# Side-chain swaps in a minibinder for an archaeal PAS domain protein

A single phenylalanine is the only aromatic residue at this binding site. It lies on a strand among aliphatic side chains, with loops and a glutamate-rich helix completing the surface. The target is an archaeal PAS domain-containing protein, and the sequence here may be just one domain of it.

Target sequence: MAKQESKTQHEELIKGVYEQLKEVLEESKQAIYIYYDDTHKICNQRFASLLGYKSVEEWSAVNKPFTEAFVNDESQEILVTTYRNAMEDKIGSDIEVSWKKKTGESVRTKVIMVPISHNGELLALHFISKI

The binder is a 94-residue minibinder that meets the target with its first two helices.

Starting binder: SKEYWKRQLIKAVNNVFDQAIELVEKRGKISKDARSLLKIIRDLYVEGMVKDGREPDPEIMRMIQELIDSTSNDAEELVKKLEELEDKVVKLIQ

Backbone model:
Amino acid sequence: MAKQESKTQHEELIKGVYEQLKEVLEESKQAIYIYYDDTHKICNQRFASLLGYKSVEEWSAVNKPFTEAFVNDESQEILVTTYRNAMEDKIGSDIEVSWKKKTGESVRTKVIMVPISHNGELLALHFISKI
Amino acid sequence: SKEYWKRQLIKAVNNVFDQAIELVEKRGKISKDARSLLKIIRDLYVEGMVKDGREPDPEIMRMIQELIDSTSNDAEELVKKLEELEDKVVKLIQ
């Protein structure tokens, strides 16, 4: 029962964060994604398109470990380590990540990772731009 | 190192300020989303100061809150204030 309530709370969390930042997500010139866990994540259309997905919903529905699904091997450690540090230290980071597109092609970008809070929970907000 | 994490924080702060400025340019006011970005900037600044063993500057905290609460419709004035605040925050983080 508590675990089912936590899943519902996490779904409500990602919806709340989306509403908090809806204009940013829809109107930013940057590709953006927000990550809570592998099953609670959302992005804007620019990020979905960057990785070769047709829609935000298609990208969000990918049910695999995030780094396995989207990140080339050479960038997995830096992304995971940066994420862990951001959640622990609550300050931002600027790294480069090589992404795995749906097609299998690669794209390398700058990533600004920003820890954010919503209802006492920590999430990672990411701003993506070309190098 | 101290220099490394401060640079990382500054880059994050600058990016969030840029997003807030973009919204103000489009909306002509401090919209709900711009307010949310300002709150993120406030939290980054406070956490950065805590990590550096310093107290947040009360003037900076007031400037952030004044923008969060602003009902101005003067986009040029708001952008200038955001740019001034960004410069001050970045300087203090160093």
């Amino acid at each position: 029962m508590a675990k089912q309530e936590s899943k519902t709370q996490h779904e409500e969390l990602i919806k709340g964060v989306y509403e908090q930042l809806k204009e940013v997500l829809e109107e930013s010139k940057q590709a953006i994604y927000i990550y809570y866990d592998d099953t609670h994540k959302i992005c804007n259309q620019r990020f979905a398109s960057l990785l070769g997905y047709k829609s935000v919903e298609e990208w969000s529905a990918v049910n695999k470990p995030f780094t396995e699904a989207f990140v080339n091997d050479e960038s997995q450690e830096i992304l995971v380590t940066t994420y862990r540090n951001a959640m622990e230290d609550k300050i931002g980071s600027d790294i480069e990540v090589s992404w795995k597109k749906k097609t299998g092609e690669s794209v390398r970008t700058k990533v600004i990772m920003v820890p954010i809070s919503h209802n006492g929970e920590l999430l990672a907000l990411h701003f993506i731009s070309k190098i | 190192s101290k220099e490394y994490w401060k640079r990382q924080l500054i880059k994050a702060v600058n990016n969030v300020f840029d997003q807030a400025i973009e919204l103000v340019e489009k909306r002509g006011k401090i919209s709900k989303d711009a307010r949310s970005l300002l709150k993120i900037i406030r939290d980054l600044y406070v956490e950065g100061m805590v990590k550096d063993g310093r107290e947040p500057d009360p003037e900076i905290m007031r400037m952030i809150q004044e923008l969060i609460d602003s009902t101005s419709n003067d986009a040029e004035e708001l952008v200038k204030k955001l740019e001034e605040l960004e410069d001050k925050v970045v300087k203090l983080i160093q």

All structures, and every call on whether a swap strengthens binding, weakens it or leaves it alone, come from computation rather than measurement. Each step makes one swap in the parent, the best design so far, and is compared with that parent.

Step 1. Binder Val50, in helix 2, has no lasting contact with the target. What does V50K do? Prediction: The variant is a better predicted binder and becomes the parent. Lys50 makes no lasting contact either, and elsewhere binder Ser36 loses its hydrogen bond to the backbone of target Gln20. The contacts do not explain the gain.

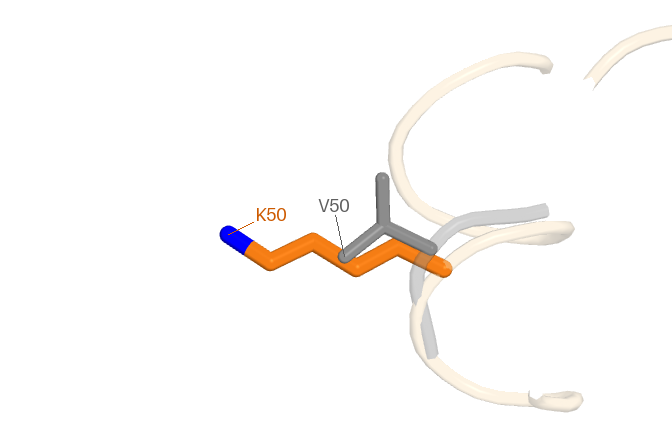
V50K has no target residue near enough to draw; close-ups show the old side chain in gray, the new one in orange and any target residues in blue. Dashes in these pictures mark polar contacts in a single prediction; some don't hold up in repeat predictions, and the text doesn't count them.

Step 2. In helix 1, binder Lys26 hydrogen-bonds to the backbone of target Glu27. How does K26H compare? Prediction: Predicted affinity is about the same, and the parent stays. His26 only grazes Glu27, while binder Ser36 shifts its hydrogen bond back to the backbone of target Gln20. The lysine's bond appears to be dispensable.

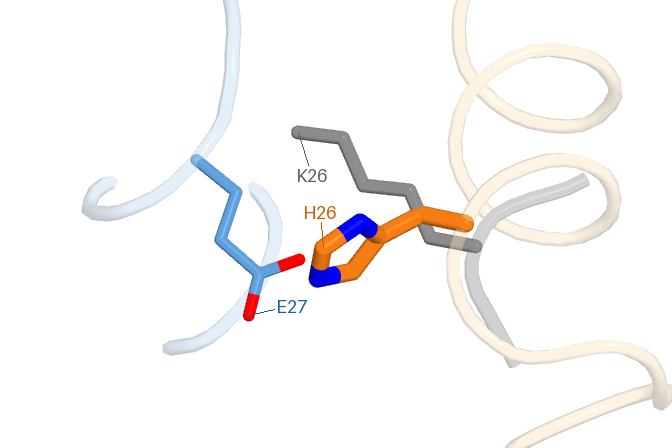
The K26H swap beside target Glu27.

Step 3. Binder Ser36, in helix 2, rests against target Gln20 and hydrogen-bonds to its side chain. What comes of S36N? Prediction: This swap raises predicted affinity and is carried forward. Asn36 still lies against Gln20 but bonds to its backbone. The longer amide may reach the main chain more comfortably, gaining a partner less mobile than a glutamine side chain.

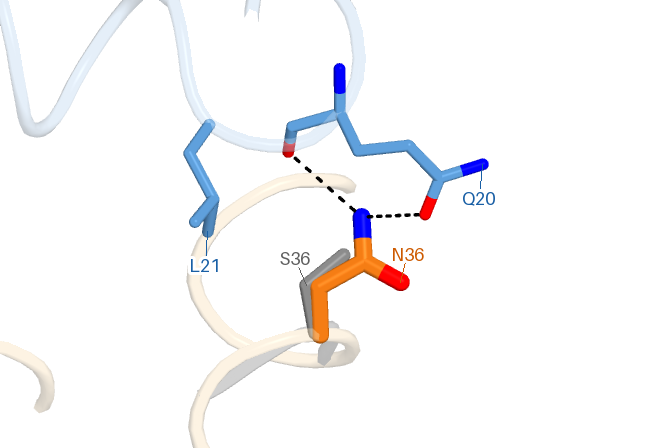
S36N with target Gln20 and Leu21.

Step 4. Binder Leu44, in helix 2, sits on a hydrophobic patch formed by target Ile91, Val114 and Pro115. How does the patch respond to L44F? Prediction: The result is a much poorer predicted binder, so leucine stays. Phe44 keeps Val114 and Pro115 but trades Ile91 for Gly92, and binder Trp5 also loses touch with Ile91. A broad, rigid ring probably fits this space less well than a branched chain.

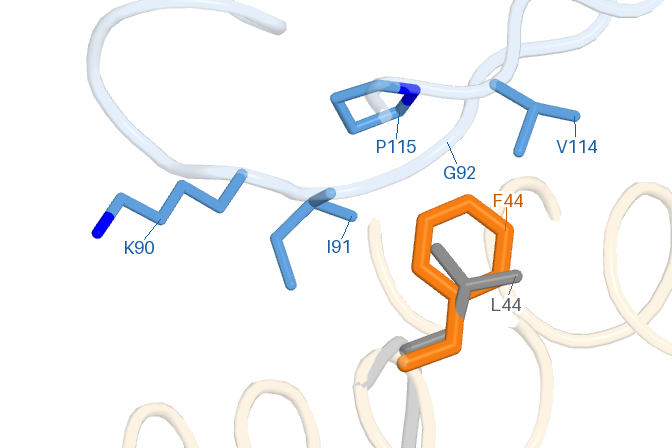
L44F among target Ile91, Gly92, Val114 and Pro115.

Step 5. From helix 1, binder Gln19 hydrogen-bonds to target Ser28 and Gln30 and leans on Phe127, the site's lone aromatic. What happens with Q19A? Prediction: Predicted affinity is far lower, and the swap is dropped. Ala19 still touches Phe127, but a methyl group cannot form hydrogen bonds. Losing the polar links to the target loop is the likely cost.

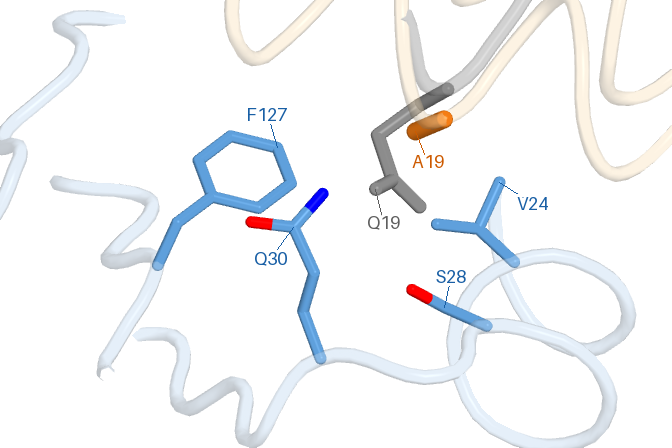
Q19A with target Ser28, Gln30 and Phe127.

Step 6. Binder Ala12, in helix 1, touches only target Gly92. Where does A12V leave the design? Prediction: It is a better predicted binder, and Val12 joins the parent. The valine keeps Gly92 and also reaches target Ser93, Ile112 and Val114. Its extra methyl groups seem to fill space against the strands that alanine leaves empty, burying more nonpolar surface.

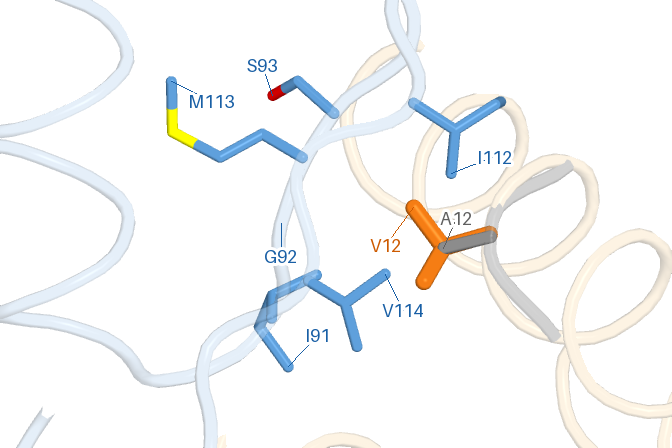
A12V surrounded by target Gly92, Ser93, Ile112 and Val114.

Step 7. Binder Leu44 makes nonpolar contact with target Ile91, Val114 and Pro115. What if L44Q puts an amide there? Prediction: There is little change in predicted affinity, and the parent keeps leucine. Gln44 holds on to Ile91 and Val114, gives up Pro115, and hydrogen-bonds to the target backbone at Lys90 and Gly92. Binder Val16 loses its contact with Val114. The new bonds may roughly repay the lost packing and the cost of taking an amide out of water.

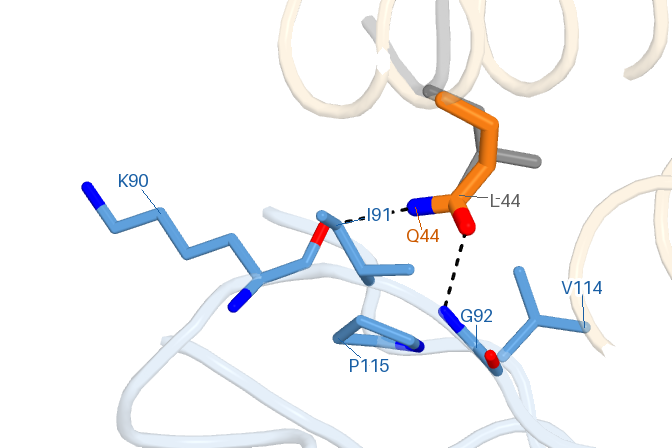
L44Q with target Lys90, Ile91, Gly92, Val114 and Pro115.

Step 8. Binder Val12 nestles against target Gly92, Ser93, Ile112 and Val114. What is the effect of V12I, which adds one carbon? Prediction: Predicted affinity falls sharply, so valine remains. Ile12 touches the same residues, but packing is lost elsewhere: binder Gln8 with target Ser93, binder Val16 with target Val114, and binder Asp33 with target Val24. The added carbon may act as a wedge that changes how the whole binder sits.

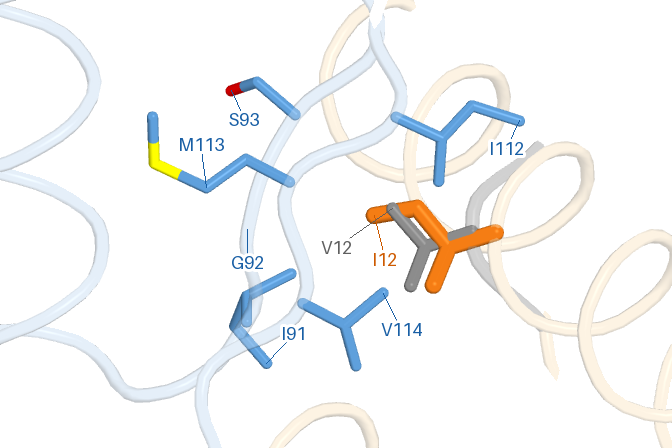
V12I against target Gly92, Ser93, Ile112 and Val114.

Step 9. In helix 2, binder Ile40 lies against target Ile116. How does I40H fare? Prediction: The variant is a poorer predicted binder and is set aside. His40 still meets Ile116, and the other contacts are unchanged. The difference is probably chemical, since a flat, polar imidazole is a less suitable partner for an aliphatic side chain than another isoleucine is.

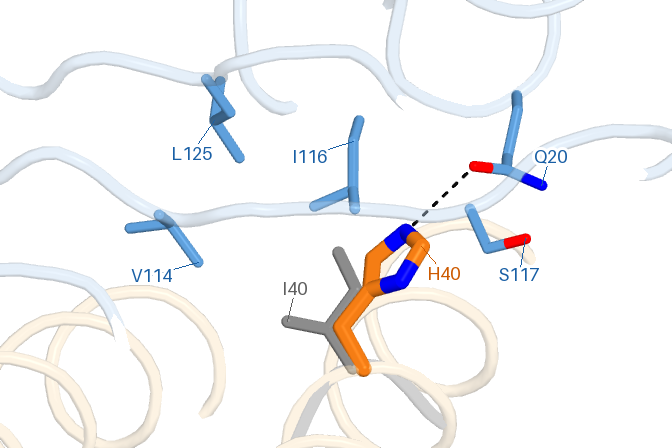
I40H near target Val114, Ile116 and Leu125.

Step 10. Binder Gln8, early in helix 1, touches target Ser93 and hydrogen-bonds to the backbone of Asp94. What follows from Q8L? Prediction: Predicted binding holds about level, leaving the parent as it is. Leu8 lies against both Ser93 and Asp94 without the hydrogen bond. Farther off, binder Leu23 and Arg27 gain packing with target Glu23, while binder Lys51 loses its salt bridge to target Asp89. These gains and losses plausibly cancel.

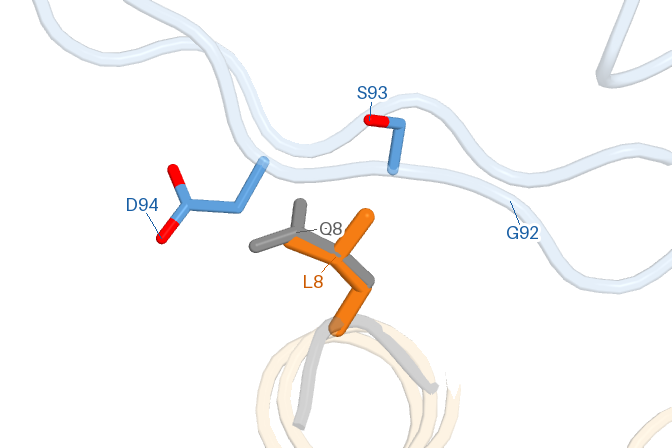
Q8L alongside target Gly92, Ser93 and Asp94.

Step 11. Binder Asn15, in helix 1, hydrogen-bonds to target Gln30 and contacts Ile112 and Phe127. What does the similarly sized but nonpolar side chain of N15L bring? Prediction: It gives a much poorer predicted binder, and asparagine is retained. Leu15 keeps Ile112 and Phe127 but cannot bond to Gln30. Helix 2 contacts also shift, with binder Leu37 and Ile40 meeting target Leu21 and binder Leu44 leaving target Val114. The bond to Gln30 likely helps hold the binder in register.

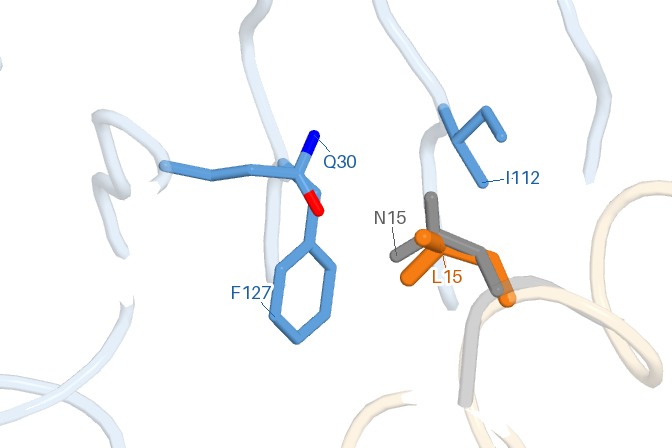
N15L with target Gln30, Ile112 and Phe127.

Step 12. Binder Val12 spans target Gly92, Ser93, Ile112 and Val114. How does this spot take the aromatic ring of V12Y? Prediction: Predicted affinity is lower, and the parent is unchanged. Tyr12 touches Gly92 and Val114 and hydrogen-bonds to the Gly92 backbone, but loses Ser93 and Ile112. Binder Leu9 and Val16 also come away from target Ile91 and Val114, respectively. The ring probably crowds its neighbors, though the smaller isoleucine costs more, so shape seems to matter as well as size.

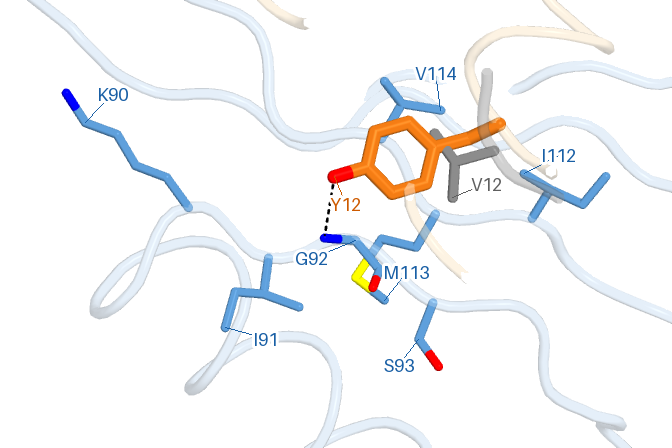
V12Y among target Ile91, Gly92, Ser93, Ile112 and Val114.

Step 13. Binder Asn36 rests on target Gln20 and bonds to its backbone. What does N36L change? Prediction: The two designs are comparable predicted binders, and Asn36 stays. Leu36 lies against target Gln20 and Leu21, while binder Lys32 picks up a hydrogen bond to the Gln20 backbone. Wider packing and a neighbor's bond may stand in for the amide.

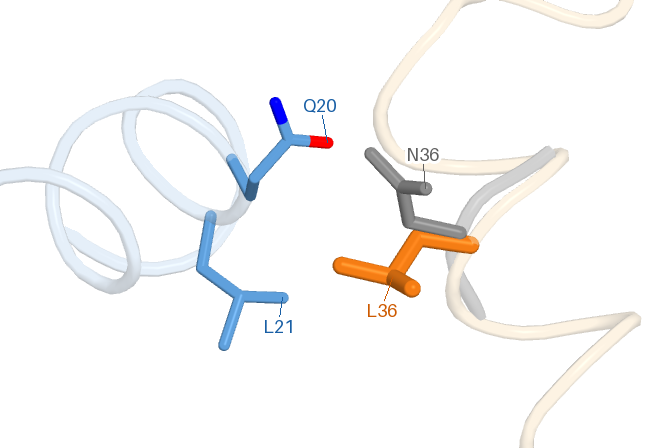
N36L next to target Gln20 and Leu21.

Step 14. At the start of helix 2, binder Lys32 hydrogen-bonds to the backbone of target Glu19. What is the result of K32T? Prediction: The swap lowers predicted affinity and is not kept. Thr32 has no persistent contact with the target. Threonine is presumably too short to cross the gap, and it also removes a positive charge near an acidic stretch of the target helix.

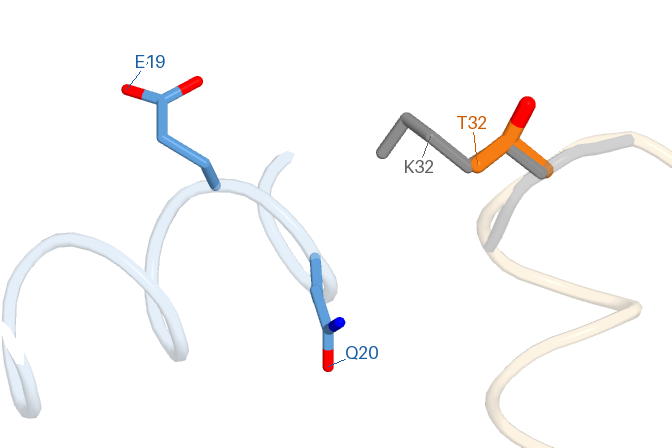
K32T with target Glu19 and Gln20.

Step 15. Binder Asp33, in helix 2, touches target Leu21, Glu23 and Val24 and hydrogen-bonds to the backbone from Lys22 to Val24, with its negative charge close to that of Glu23. How does D33H play out? Prediction: Predicted affinity barely moves, so aspartate remains. His33 lies along target Gln20 through Glu23 and bonds to the Glu23 side chain and the Glu19 backbone, while binder Lys32 loses its own bond to Glu19. New bonds and relief from charge repulsion may offset what is lost.

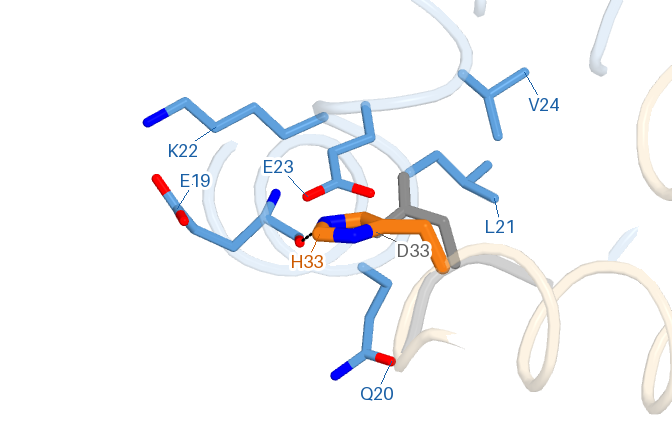
D33H beside the target stretch from Glu19 to Val24.

Step 16. Binder Gln19 links to target Ser28 and Gln30 while touching Phe127. What happens when Q19N shortens it by one carbon? Prediction: The variant is about as good a predicted binder as the parent, which keeps glutamine. Asn19 bonds to the same partners and still touches Phe127. Taken with the alanine in step 5, this suggests that the amide matters more than its exact reach.

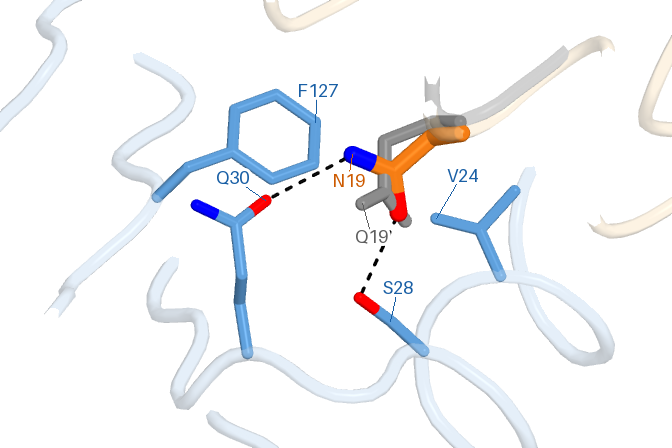
Q19N facing target Ser28, Gln30 and Phe127.

Step 17. Binder Leu44 covers target Ile91, Val114 and Pro115. What does L44Y, with both a ring and a hydroxyl, do here? Prediction: Predicted affinity is much lower, and leucine stays. Tyr44 touches target Gly92 and Pro115 and bonds to the Gly92 backbone, but lets go of Ile91 and Val114. Binder Leu9 and Val16 lose those same partners. Both aromatic swaps here give up Ile91 while the tolerated glutamine keeps it, which points to ring bulk as the trouble.

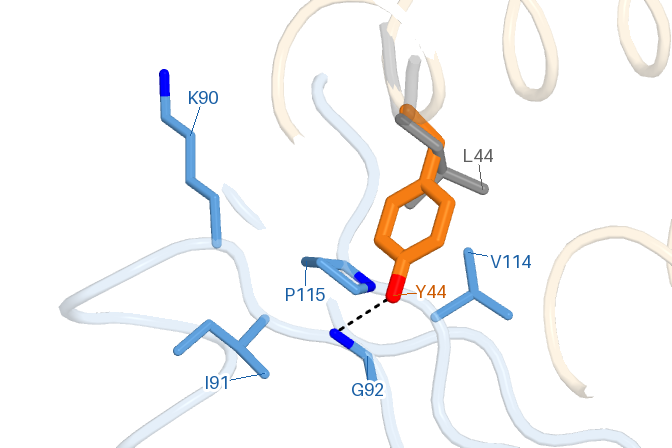
L44Y with target Ile91, Gly92, Val114 and Pro115.

The best design overall is the one from step 6, which combines V50K, S36N and A12V. It is a far better predicted binder than the start, and its interface is modelled with confidence.

Final binder: SKEYWKRQLIKVVNNVFDQAIELVEKRGKISKDARNLLKIIRDLYVEGMKKDGREPDPEIMRMIQELIDSTSNDAEELVKKLEELEDKVVKLIQ

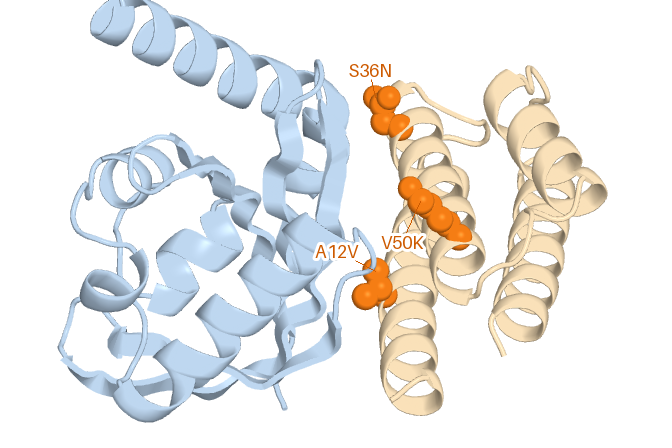
The whole final complex, with the target in pale blue, the binder in pale orange and the side chains from A12V, S36N and V50K as orange spheres.

## What this target wants from a binder

The predictions favor closely fitted, modestly sized side chains over the target surface formed by Ile91, Gly92, Ile112 and Val114 through Ile116. At binder position 12, valine does better than alanine, isoleucine or tyrosine. Position 44 takes leucine or glutamine, both of which reach target Ile91 and Val114, and position 40 prefers isoleucine to histidine against target Ile116.

Around target Phe127, the predictions favor amides that can touch the ring while hydrogen-bonding to the nearby loop. That means asparagine at binder position 15 for target Gln30, and glutamine or asparagine at position 19 for target Ser28 and Gln30.

Along the target helix, they favor lysine at binder position 32, which reaches the backbone of target Glu19, and asparagine over serine at position 36, where leucine serves about equally well. Binder positions 8, 26 and 33 each tolerate the one alternative tried. Lysine is preferred to valine at position 50, though no direct contact accounts for it.

The swaps to avoid, judging by the largest predicted losses, are aromatic rings at binder position 44, isoleucine at 12, and nonpolar replacements for the amides at 15 and 19.